Engineer: The target is prolactin-induced protein from Erinaceus europaeus: MDMEIQRELENQDEITLKGSLKTELKECMVAKVFLVSSYPMSGPFYYTYTTCLCEDSPKTFYWEFPVVRQVDIALVAKIISEENICTDAISVIPNKGNFTYIRRKLSPQ

The starting nanobody, numbered sequentially like the target, is: QVQLQESGGGLVQPGGSLRLSCAASGTAISDNAIGWYRQAPGKERELVASIWWDDSTGYAESVEGRFTISRDNVKNTLYLQMNSLKPEDTAMYYCRDMVNGSWGQGTQVTVSS

Computed backbone of the complex, before any changes:
């Protein structure tokens, strides 16, 4: 899991967050990917992705949202049980590490 | 349905201690990032302490060294130990599930001589 933060030149409050997720398991998994923050954020921050994550098929996710104060955030991937997401492969839920996250501190400017 | 119920608030003298509890149902607190927030009269709610999935914690500067967040995954309960209380700690204290945004009902803490 990796996170990349980009700032807009024309709007210093606006941040583009790029999340990257891959698995090294031979099995597919259904992942719910979302953001969490220490302070309530605007609506675009809360968009949630659901995707099928398989070996050699990394996924990329994007959020665009304003940051108007210092805040701690996390990019979270949680493995879930949901039908009709991994239609081409068998999906599993691991016993350990059914979620992972990466934290960052964001500031205005 | 996630439900959070705070308890343990009350009236205490400056320098005193209180322990707040937040009983959770409908979710396992081990599956969440969860925190204590407070709202003083005329102020916005602010994060006081948080505990994350790896048991890492965070504190507001105003309470660091005096407050300790912890959880009991068996009882599914979040705690806030508040020591060396000051009048400025007077507020309604809420627990919040940061993942889904649920709030508890709050428990009043009043620090007054």
């Amino acid at each position: 899991m990796d996170m990349e933060i980009q700032r807009e030149l024309e709007n210093q409050d606006e941040i583009t967050l790029k999340g990257s997720l891959k698995t090294e398991l031979k099995e597919c998994m259904v992942a719910k990917v979302f953001l969490v923050s220490s302070y309530p954020m605007s609506g675009p921050f809360y968009y949630t992705y659901t995707t099928c994550l398989c070996e050699d098929s990394p996924k990329t996710f994007y959020w665009e949202f304003p940051v108007v104060r210092q805040v701690d955030i996390a990019l979270v991937a949680k493995i879930i049980s949901e039908e009709n997401i991994c239609t081409d492969a068998i999906s599993v839920i691991p016993n350990k590490g059914n979620f992972t996250y990466i934290r960052r501190k964001l500031s205005p400017q | 349905q996630v439900q959070l119920q705070e308890s343990g608030g009350g009236l205490v003298q400056p320098g005193g201690s209180l322990r707040l509890s937040c009983a959770a149902s409908g979710t396992a607190i081990s599956d969440n990032a969860i925190g204590w927030y407070r709202q003083a009269p005329g102020k916005e709610r602010e994060l006081v302490a948080s505990i994350w999935w790896d048991d890492s914690t965070g504190y507001a500067e105003s309470v660091e060294g005096r407050f300790t967040i912890s959880r009991d995954n068996v009882k599914n309960t979040l705690y806030l130990q508040m020591n060396s209380l000051k009048p400025e700690d007077t507020a309604m204290y809420y627990c919040r599930d940061m993942v889904n945004g649920s709030w508890g009902q709050g428990t009043q803490v009043t620090v007054s001589s």

Analyst: Every structure and binding effect here is a model's prediction, with no assay behind it.

Engineer: The first candidate changes binder tryptophan 53 to leucine and methionine 98 to asparagine. Trp53 packs against target Phe99 and Tyr101; Met98 grazes target Val36 and Ser37. Does it bind more or less avidly?

Analyst: Far less avidly, the prediction says, with no reliable pose. Losing hydrophobic surface at either position could be responsible.

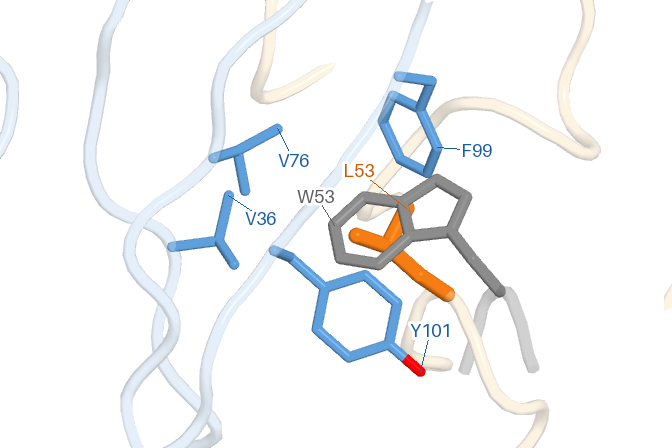
Tryptophan 53 to leucine near target Phe99 and Tyr101, with the old side chain gray, the new orange and target residues blue. In every panel, a dashed line is a polar contact in that particular model; the discussion ignores those that don't recur across predictions.

Engineer: Take tryptophan 52 to tyrosine with arginine 96 to lysine. Trp52 rests on target Val36, Ala74 and Arg103; Arg96 has no steady partner. Does this hold on more tightly?

Analyst: Seemingly not; its predicted grip loosens sharply, and its placement is uncertain. Even these conservative substitutions may sacrifice necessary shape, so the starting design remains the incumbent.

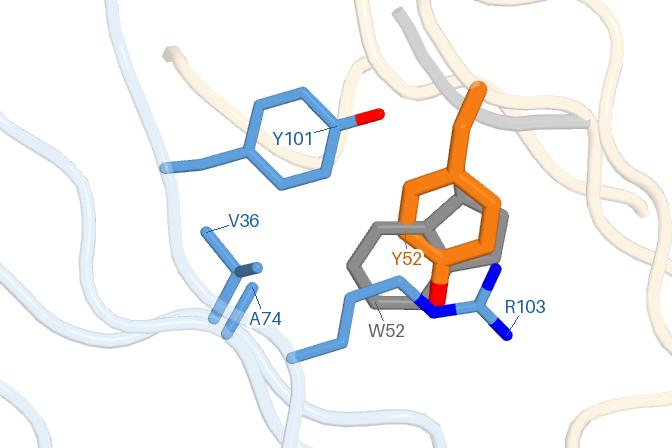
Tryptophan 52 to tyrosine near target Val36, Ala74 and Arg103.

Engineer: I only have budget for improvements. Does alanine 28 to isoleucine with tryptophan 53 to phenylalanine qualify? Ala28 makes no lasting contact, while Trp53 meets target Phe99 and Tyr101.

Analyst: It qualifies; predicted binding rises, making this the incumbent. Phe53 keeps both partners and adds target Val36 and Val76, perhaps settling better into that hydrophobic patch. Binder Tyr37 and Leu47 gain contact with target Tyr39. Ile28 has no steady partner, though an indirect contribution is possible.

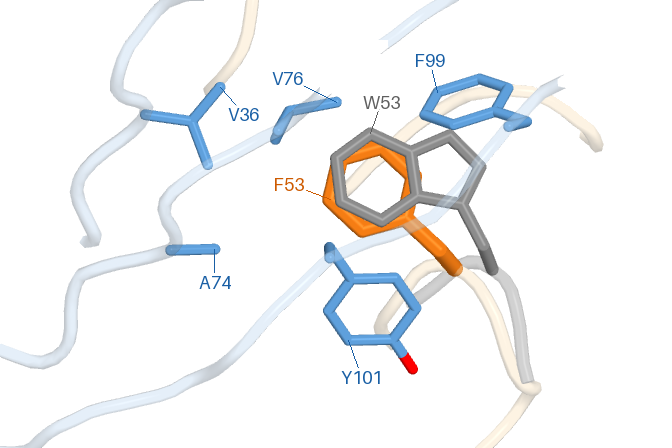
Tryptophan 53 to phenylalanine among target Val36, Val76, Phe99 and Tyr101.

Engineer: Asp54 hydrogen-bonds to target Tyr101, and Met98 now lies against target Ser37 and Ser38. Which binds more tightly, the incumbent or aspartate 54 to asparagine with methionine 98 to leucine?

Analyst: The incumbent, by a wide predicted margin. The candidate finds no convincing pose. Neutralizing position 54 might weaken its hydrogen bond, or branched leucine might fit poorly.

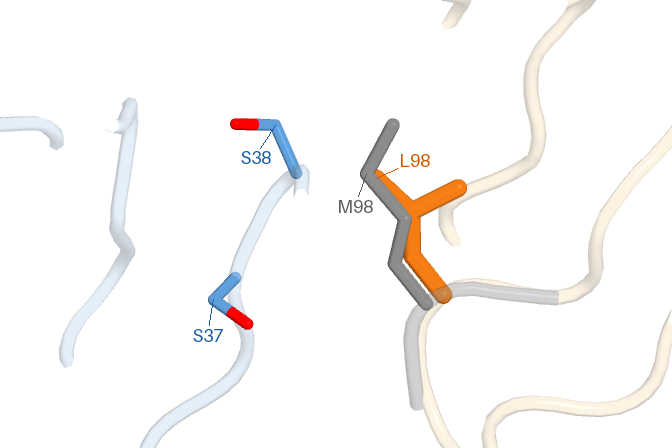
Methionine 98 to leucine beside target Ser37 and Ser38.

Engineer: Suppose we have glycine 58 to aspartate and methionine 98 to tryptophan. Gly58 has no steady contact; Met98 covers those target serines. Would the binder become poorer?

Analyst: No, it is predicted to improve, and both substitutions carry forward. Asp58 forms a salt bridge with target Arg103, which loses its hydrogen bond to binder Ser56. Trp98 spans target Val36, Ser37 and Ser38. Charge pairing and broader packing could both help.

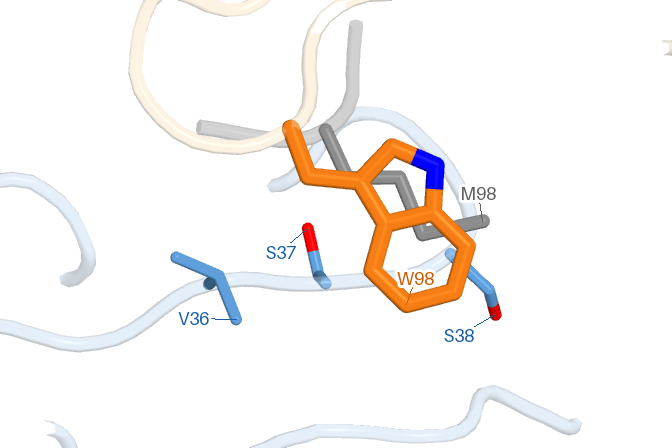
Methionine 98 to tryptophan over target Val36, Ser37 and Ser38.

Engineer: Arg96 now hydrogen-bonds to the backbone of target Ser37, and Trp98 covers target Val36 through Ser38. Is arginine 96 to tyrosine with tryptophan 98 to arginine more or less avid?

Analyst: Less avid, as modelled. Tyr96 packs along target Ser38 through Pro40 but lacks the hydrogen bond. Arg98 leaves target Val36 and brings positive charge near target Arg103, probably causing repulsion.

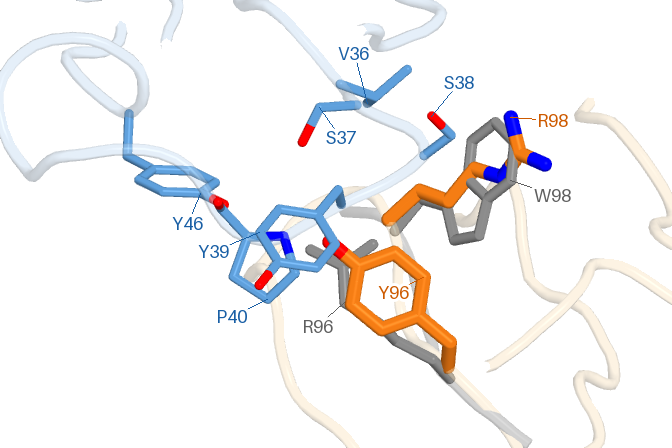
Arginine 96 to tyrosine and tryptophan 98 to arginine along target Val36 through Pro40.

Engineer: Does aspartate 58 to glutamine with tryptophan 98 to tyrosine hold on more tightly? Asp58 pairs with target Arg103; Trp98 spans target Val36 through Ser38.

Analyst: Apparently not; the computed grip is much looser. Tyr98 keeps the same partners, but neutral Gln58 only brushes target Asp72 and Arg103. Losing that salt bridge plausibly matters, and another, from binder Asp31 to target Lys78, also disappears.

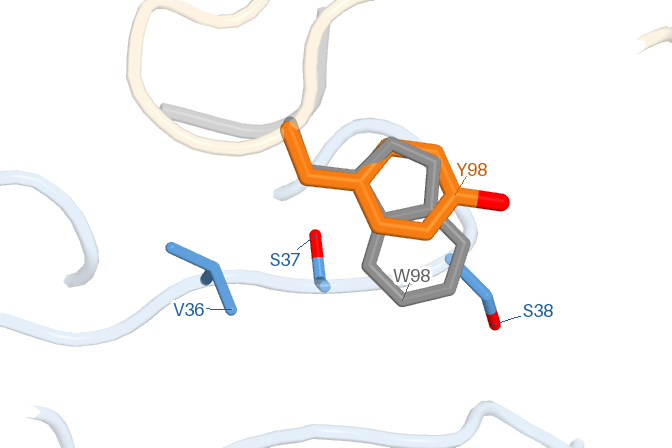
Tryptophan 98 to tyrosine beside target Val36, Ser37 and Ser38.

Engineer: Is tryptophan 98 to phenylalanine with valine 99 to isoleucine worth my budget? Trp98 covers that same stretch, and binder Val99 touches target Phe34.

Analyst: It isn't; predicted binding falls. Phe98 retains its neighbors and Ile99 adds target Val36, while binder Asp31 loses its salt bridge. The smaller ring may bury less surface, but the contacts give no clear explanation.

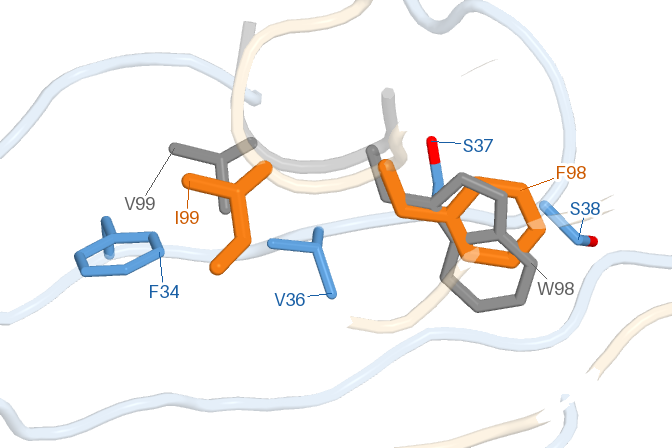
Tryptophan 98 to phenylalanine and valine 99 to isoleucine near target Phe34, Val36, Ser37 and Ser38.

Engineer: Compare aspartate 58 to tyrosine plus tryptophan 98 to phenylalanine with the incumbent. The old residues meet target Arg103 and Val36 through Ser38, respectively. Which binds more tightly?

Analyst: The incumbent is predicted to, by far. Phe98 keeps those contacts, and Tyr58 lies against target Arg103 without pairing charges. A new salt bridge from binder Glu44 to target Arg69 seemingly cannot compensate.

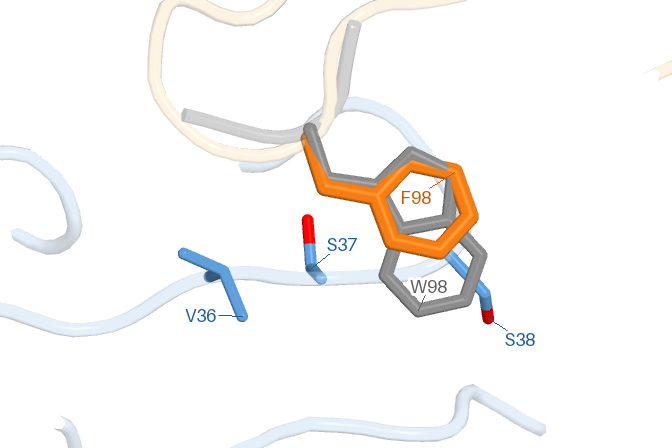
Tryptophan 98 to phenylalanine against target Val36, Ser37 and Ser38.

Engineer: Trp52 now packs against target Ala74, Tyr101 and Arg103, and Ser56 hydrogen-bonds to that tyrosine. Would tryptophan 52 to glutamine with serine 56 to tryptophan make a poorer binder?

Analyst: Yes, much poorer in the prediction. Both new residues touch only target Arg103, and binder Asp58 loses its salt bridge. Glutamine probably cannot replace the broad ring, while Trp56 may crowd the arginine.

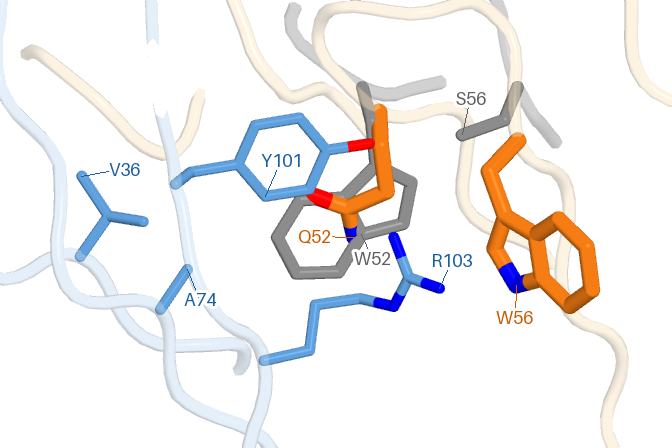
Tryptophan 52 to glutamine and serine 56 to tryptophan near target Ala74, Tyr101 and Arg103.

Engineer: Is aspartate 58 to serine with tryptophan 98 to phenylalanine more or less avid? This again replaces the partners of target Arg103 and Val36 through Ser38.

Analyst: Much less avid, as computed. Ser58 scarcely reaches target Arg103, and Phe98 loses target Val36. Both Phe98 candidates lacking Asp58 fare worse than the one keeping it, suggesting the charge matters.

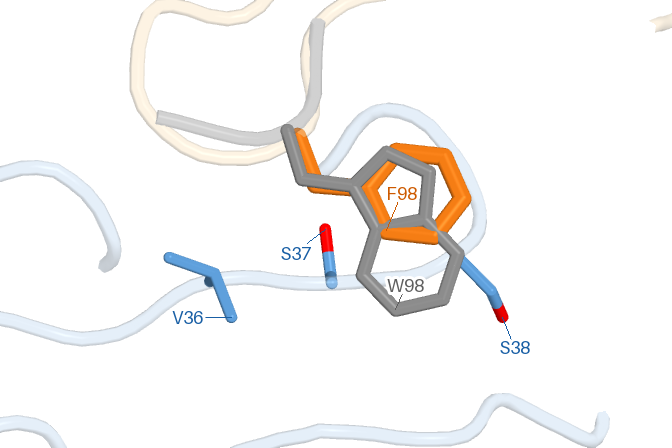
Tryptophan 98 to phenylalanine by target Val36, Ser37 and Ser38.

Engineer: Asp31 pairs with target Lys78 and touches target Phe99; Phe53 contacts target Val36, Val76, Phe99 and Tyr101. Does aspartate 31 to serine with phenylalanine 53 to tyrosine tighten the hold?

Analyst: Seemingly not; the modelled hold weakens. Ser31 has no steady contact, and Tyr53 loses target Val36. Its hydroxyl may be unwelcome in this greasy patch, though either substitution could contribute.

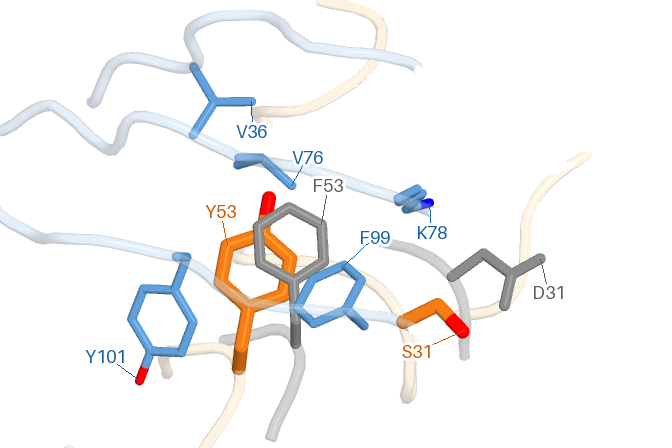
Aspartate 31 to serine and phenylalanine 53 to tyrosine near target Val36, Val76, Lys78 and Phe99.

Engineer: Does aspartate 31 to leucine with glycine 101 to glutamine merit my budget? Asp31 meets target Lys78 and Phe99, while Gly101 lacks a steady partner.

Analyst: It does; predicted binding goes up, and this becomes the incumbent. Gln101 packs against target Tyr46, possibly extending the interface usefully. Leu31 only skims target Phe99, so the salt bridge to target Lys78 looks dispensable. Binder Asp58 also now sits near like-charged target Asp72.

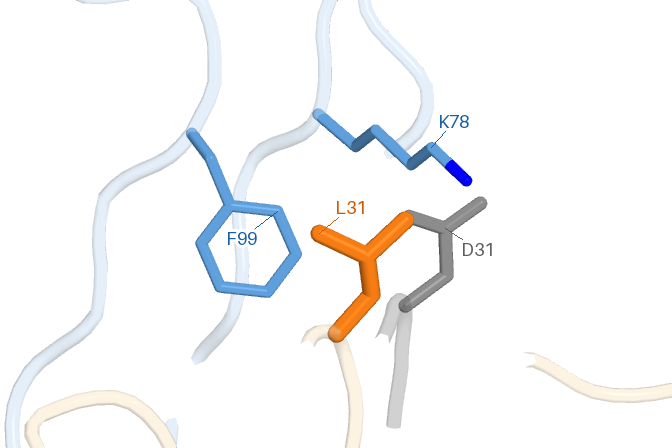
Aspartate 31 to leucine near target Lys78 and Phe99.

Engineer: Phe53 occupies its hydrophobic patch, and Gln101 touches target Tyr46. Which binds more tightly, the incumbent or phenylalanine 53 to tryptophan with glutamine 101 to glycine?

Analyst: Neither; they look equivalent in the prediction, so the incumbent stays. Trp53 keeps the patch and adds target Ala74, while Gly101 loses target Tyr46. The effects may cancel, or both may be small.

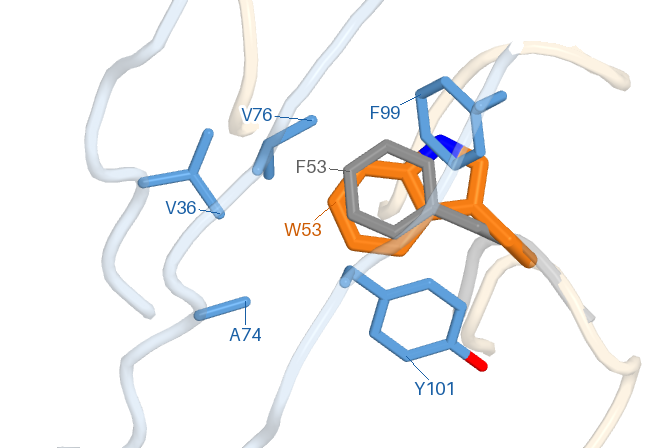
Phenylalanine 53 to tryptophan among target Val36, Ala74, Val76, Phe99 and Tyr101.

Engineer: Would phenylalanine 53 to tyrosine with aspartate 58 to glycine leave a poorer binder? Phe53 sits in that patch, and Asp58 pairs with target Arg103.

Analyst: Yes, a far poorer one is predicted, with no dependable pose. Earlier designs dock with Gly58, so an added hydroxyl and a lost salt bridge may be damaging together.

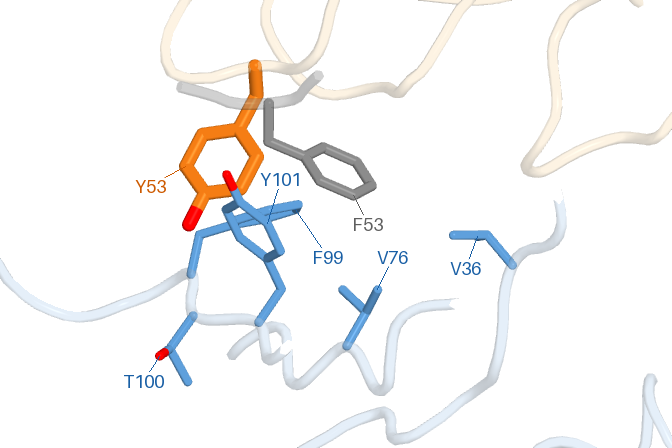
Phenylalanine 53 to tyrosine, overlaid on the incumbent's pose, near target Val36, Val76, Phe99 and Tyr101.

Engineer: Ser56 now only grazes target Tyr101 and Arg103; Val99 rests on target Phe34. Is serine 56 to asparagine with valine 99 to proline more or less avid?

Analyst: Predicted avidity drops steeply. Asn56 brushes target Tyr101, and Pro99 trades target Phe34 for Val36. Proline may distort CDR3, but these modest contact changes don't explain so large a fall.

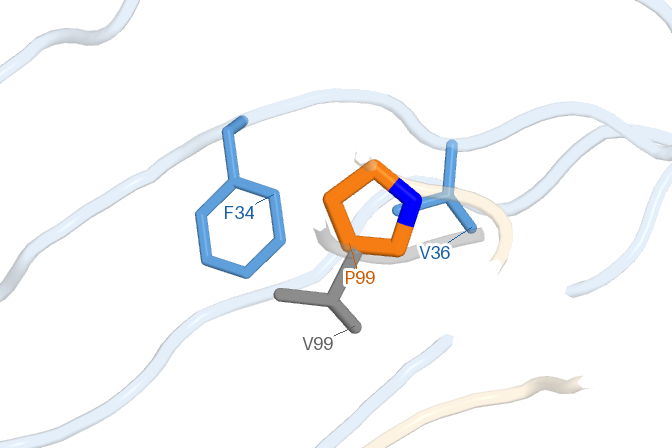
Valine 99 to proline near target Phe34 and Val36.

Engineer: Does phenylalanine 53 to serine with aspartate 58 to threonine grip more tightly? These replace the ring in the target's hydrophobic patch and the partner of its Arg103.

Analyst: Seemingly not; the computed grip is far weaker, and no trustworthy pose emerges. Small, neutral, polar residues presumably supply neither the packing nor the charge pairing.

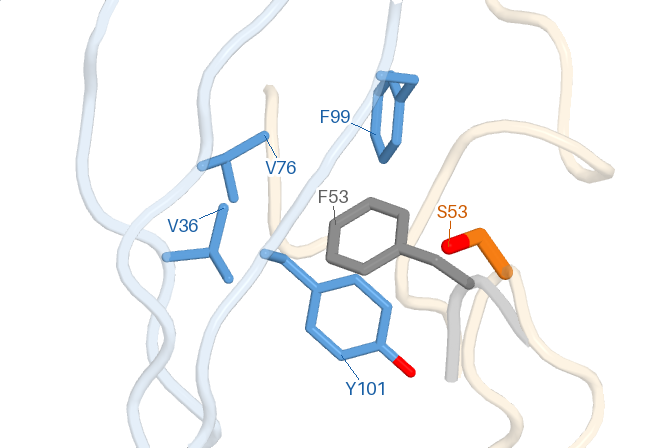
Phenylalanine 53 to serine, overlaid on the incumbent's pose, near target Val36, Val76, Phe99 and Tyr101.

Engineer: Should I budget for serine 56 to alanine with arginine 96 to lysine? Ser56 skims target Tyr101 and Arg103; Arg96 hydrogen-bonds to the target's Ser37 backbone.

Analyst: No; predicted binding falls sharply. Ala56 just reaches target Arg103, Lys96 only brushes target Ser37 through Pro40, and binder Trp98 loses target Val36. Positive charge alone apparently cannot replace arginine's hydrogen-bonding geometry, though Ala56 may share the blame.

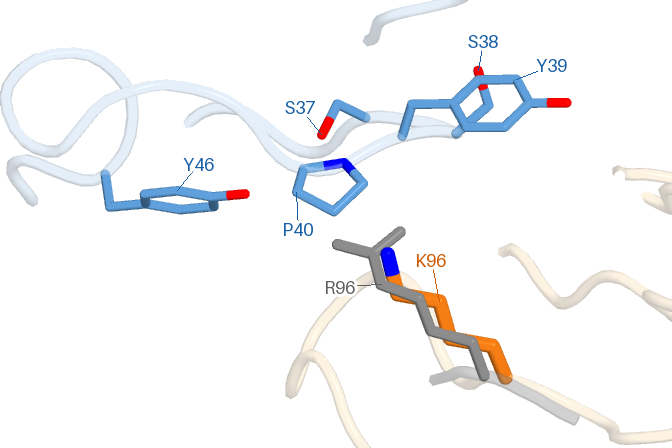
Arginine 96 to lysine near target Ser37, Ser38, Tyr39 and Pro40.

Engineer: Arg96 makes that backbone bond, and Val99 contacts target Phe34. Which binds more tightly, the incumbent or arginine 96 to glutamate with valine 99 to tyrosine?

Analyst: The incumbent, by a large computed margin. Tyr99 hydrogen-bonds to target Lys32 and covers target Phe34 and Val36. However, Glu96 hardly touches target Ser38, and binder Trp98 again loses target Val36. Glutamate cannot donate arginine's hydrogen bond, which may outweigh the gains.

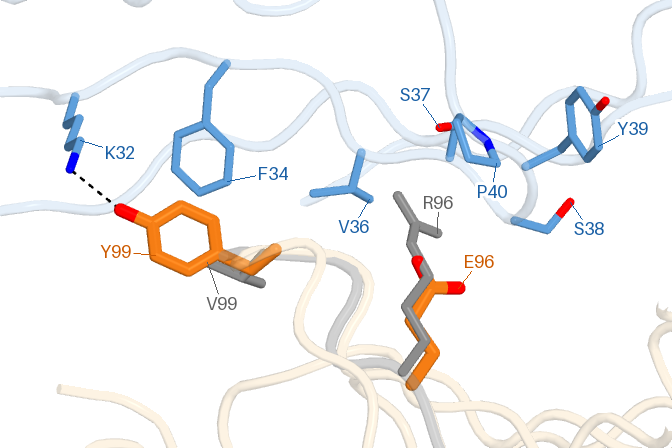
Arginine 96 to glutamate and valine 99 to tyrosine along target Lys32, Phe34 and Val36 through Pro40.

Engineer: Which design is best overall?

Analyst: The incumbent, carrying Ile28, Leu31, Phe53, Asp58, Trp98 and Gln101, has a confidently modelled interface and is predicted to bind far better than the start: QVQLQESGGGLVQPGGSLRLSCAASGTIISLNAIGWYRQAPGKERELVASIWFDDSTDYAESVEGRFTISRDNVKNTLYLQMNSLKPEDTAMYYCRDWVNQSWGQGTQVTVSS

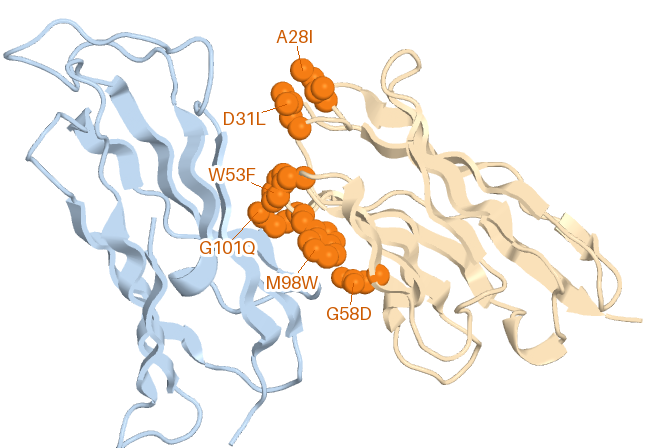
The final complex, with the target pale blue, the binder pale orange and side chains differing from the start as orange spheres.

Engineer: What does this target want from a binder?

Analyst: The predictions favor aromatic packing on its strands, supported by specific polar contacts. In CDR2, that means phenylalanine or tryptophan at 53 against target Val36, Val76, Phe99 and Tyr101, with Trp52 alongside. Asp54 hydrogen-bonds to target Tyr101, and Asp58 pairs with target Arg103.

In CDR3, they favor Arg96 bonding to the target's Ser37 backbone, Trp98 over target Val36 through Ser38, and Val99 on target Phe34; Gln101 against target Tyr46 may help. Framework Tyr37, Leu47 and Trp103 hold the target's Ser38 to Pro40 loop.

They disfavor small or hydroxyl-bearing residues at 53, neutral ones at 58, replacing Trp52 or Arg96, and smaller rings or positive charge at 98. Because every candidate pairs two substitutions, each single-position preference remains an inference.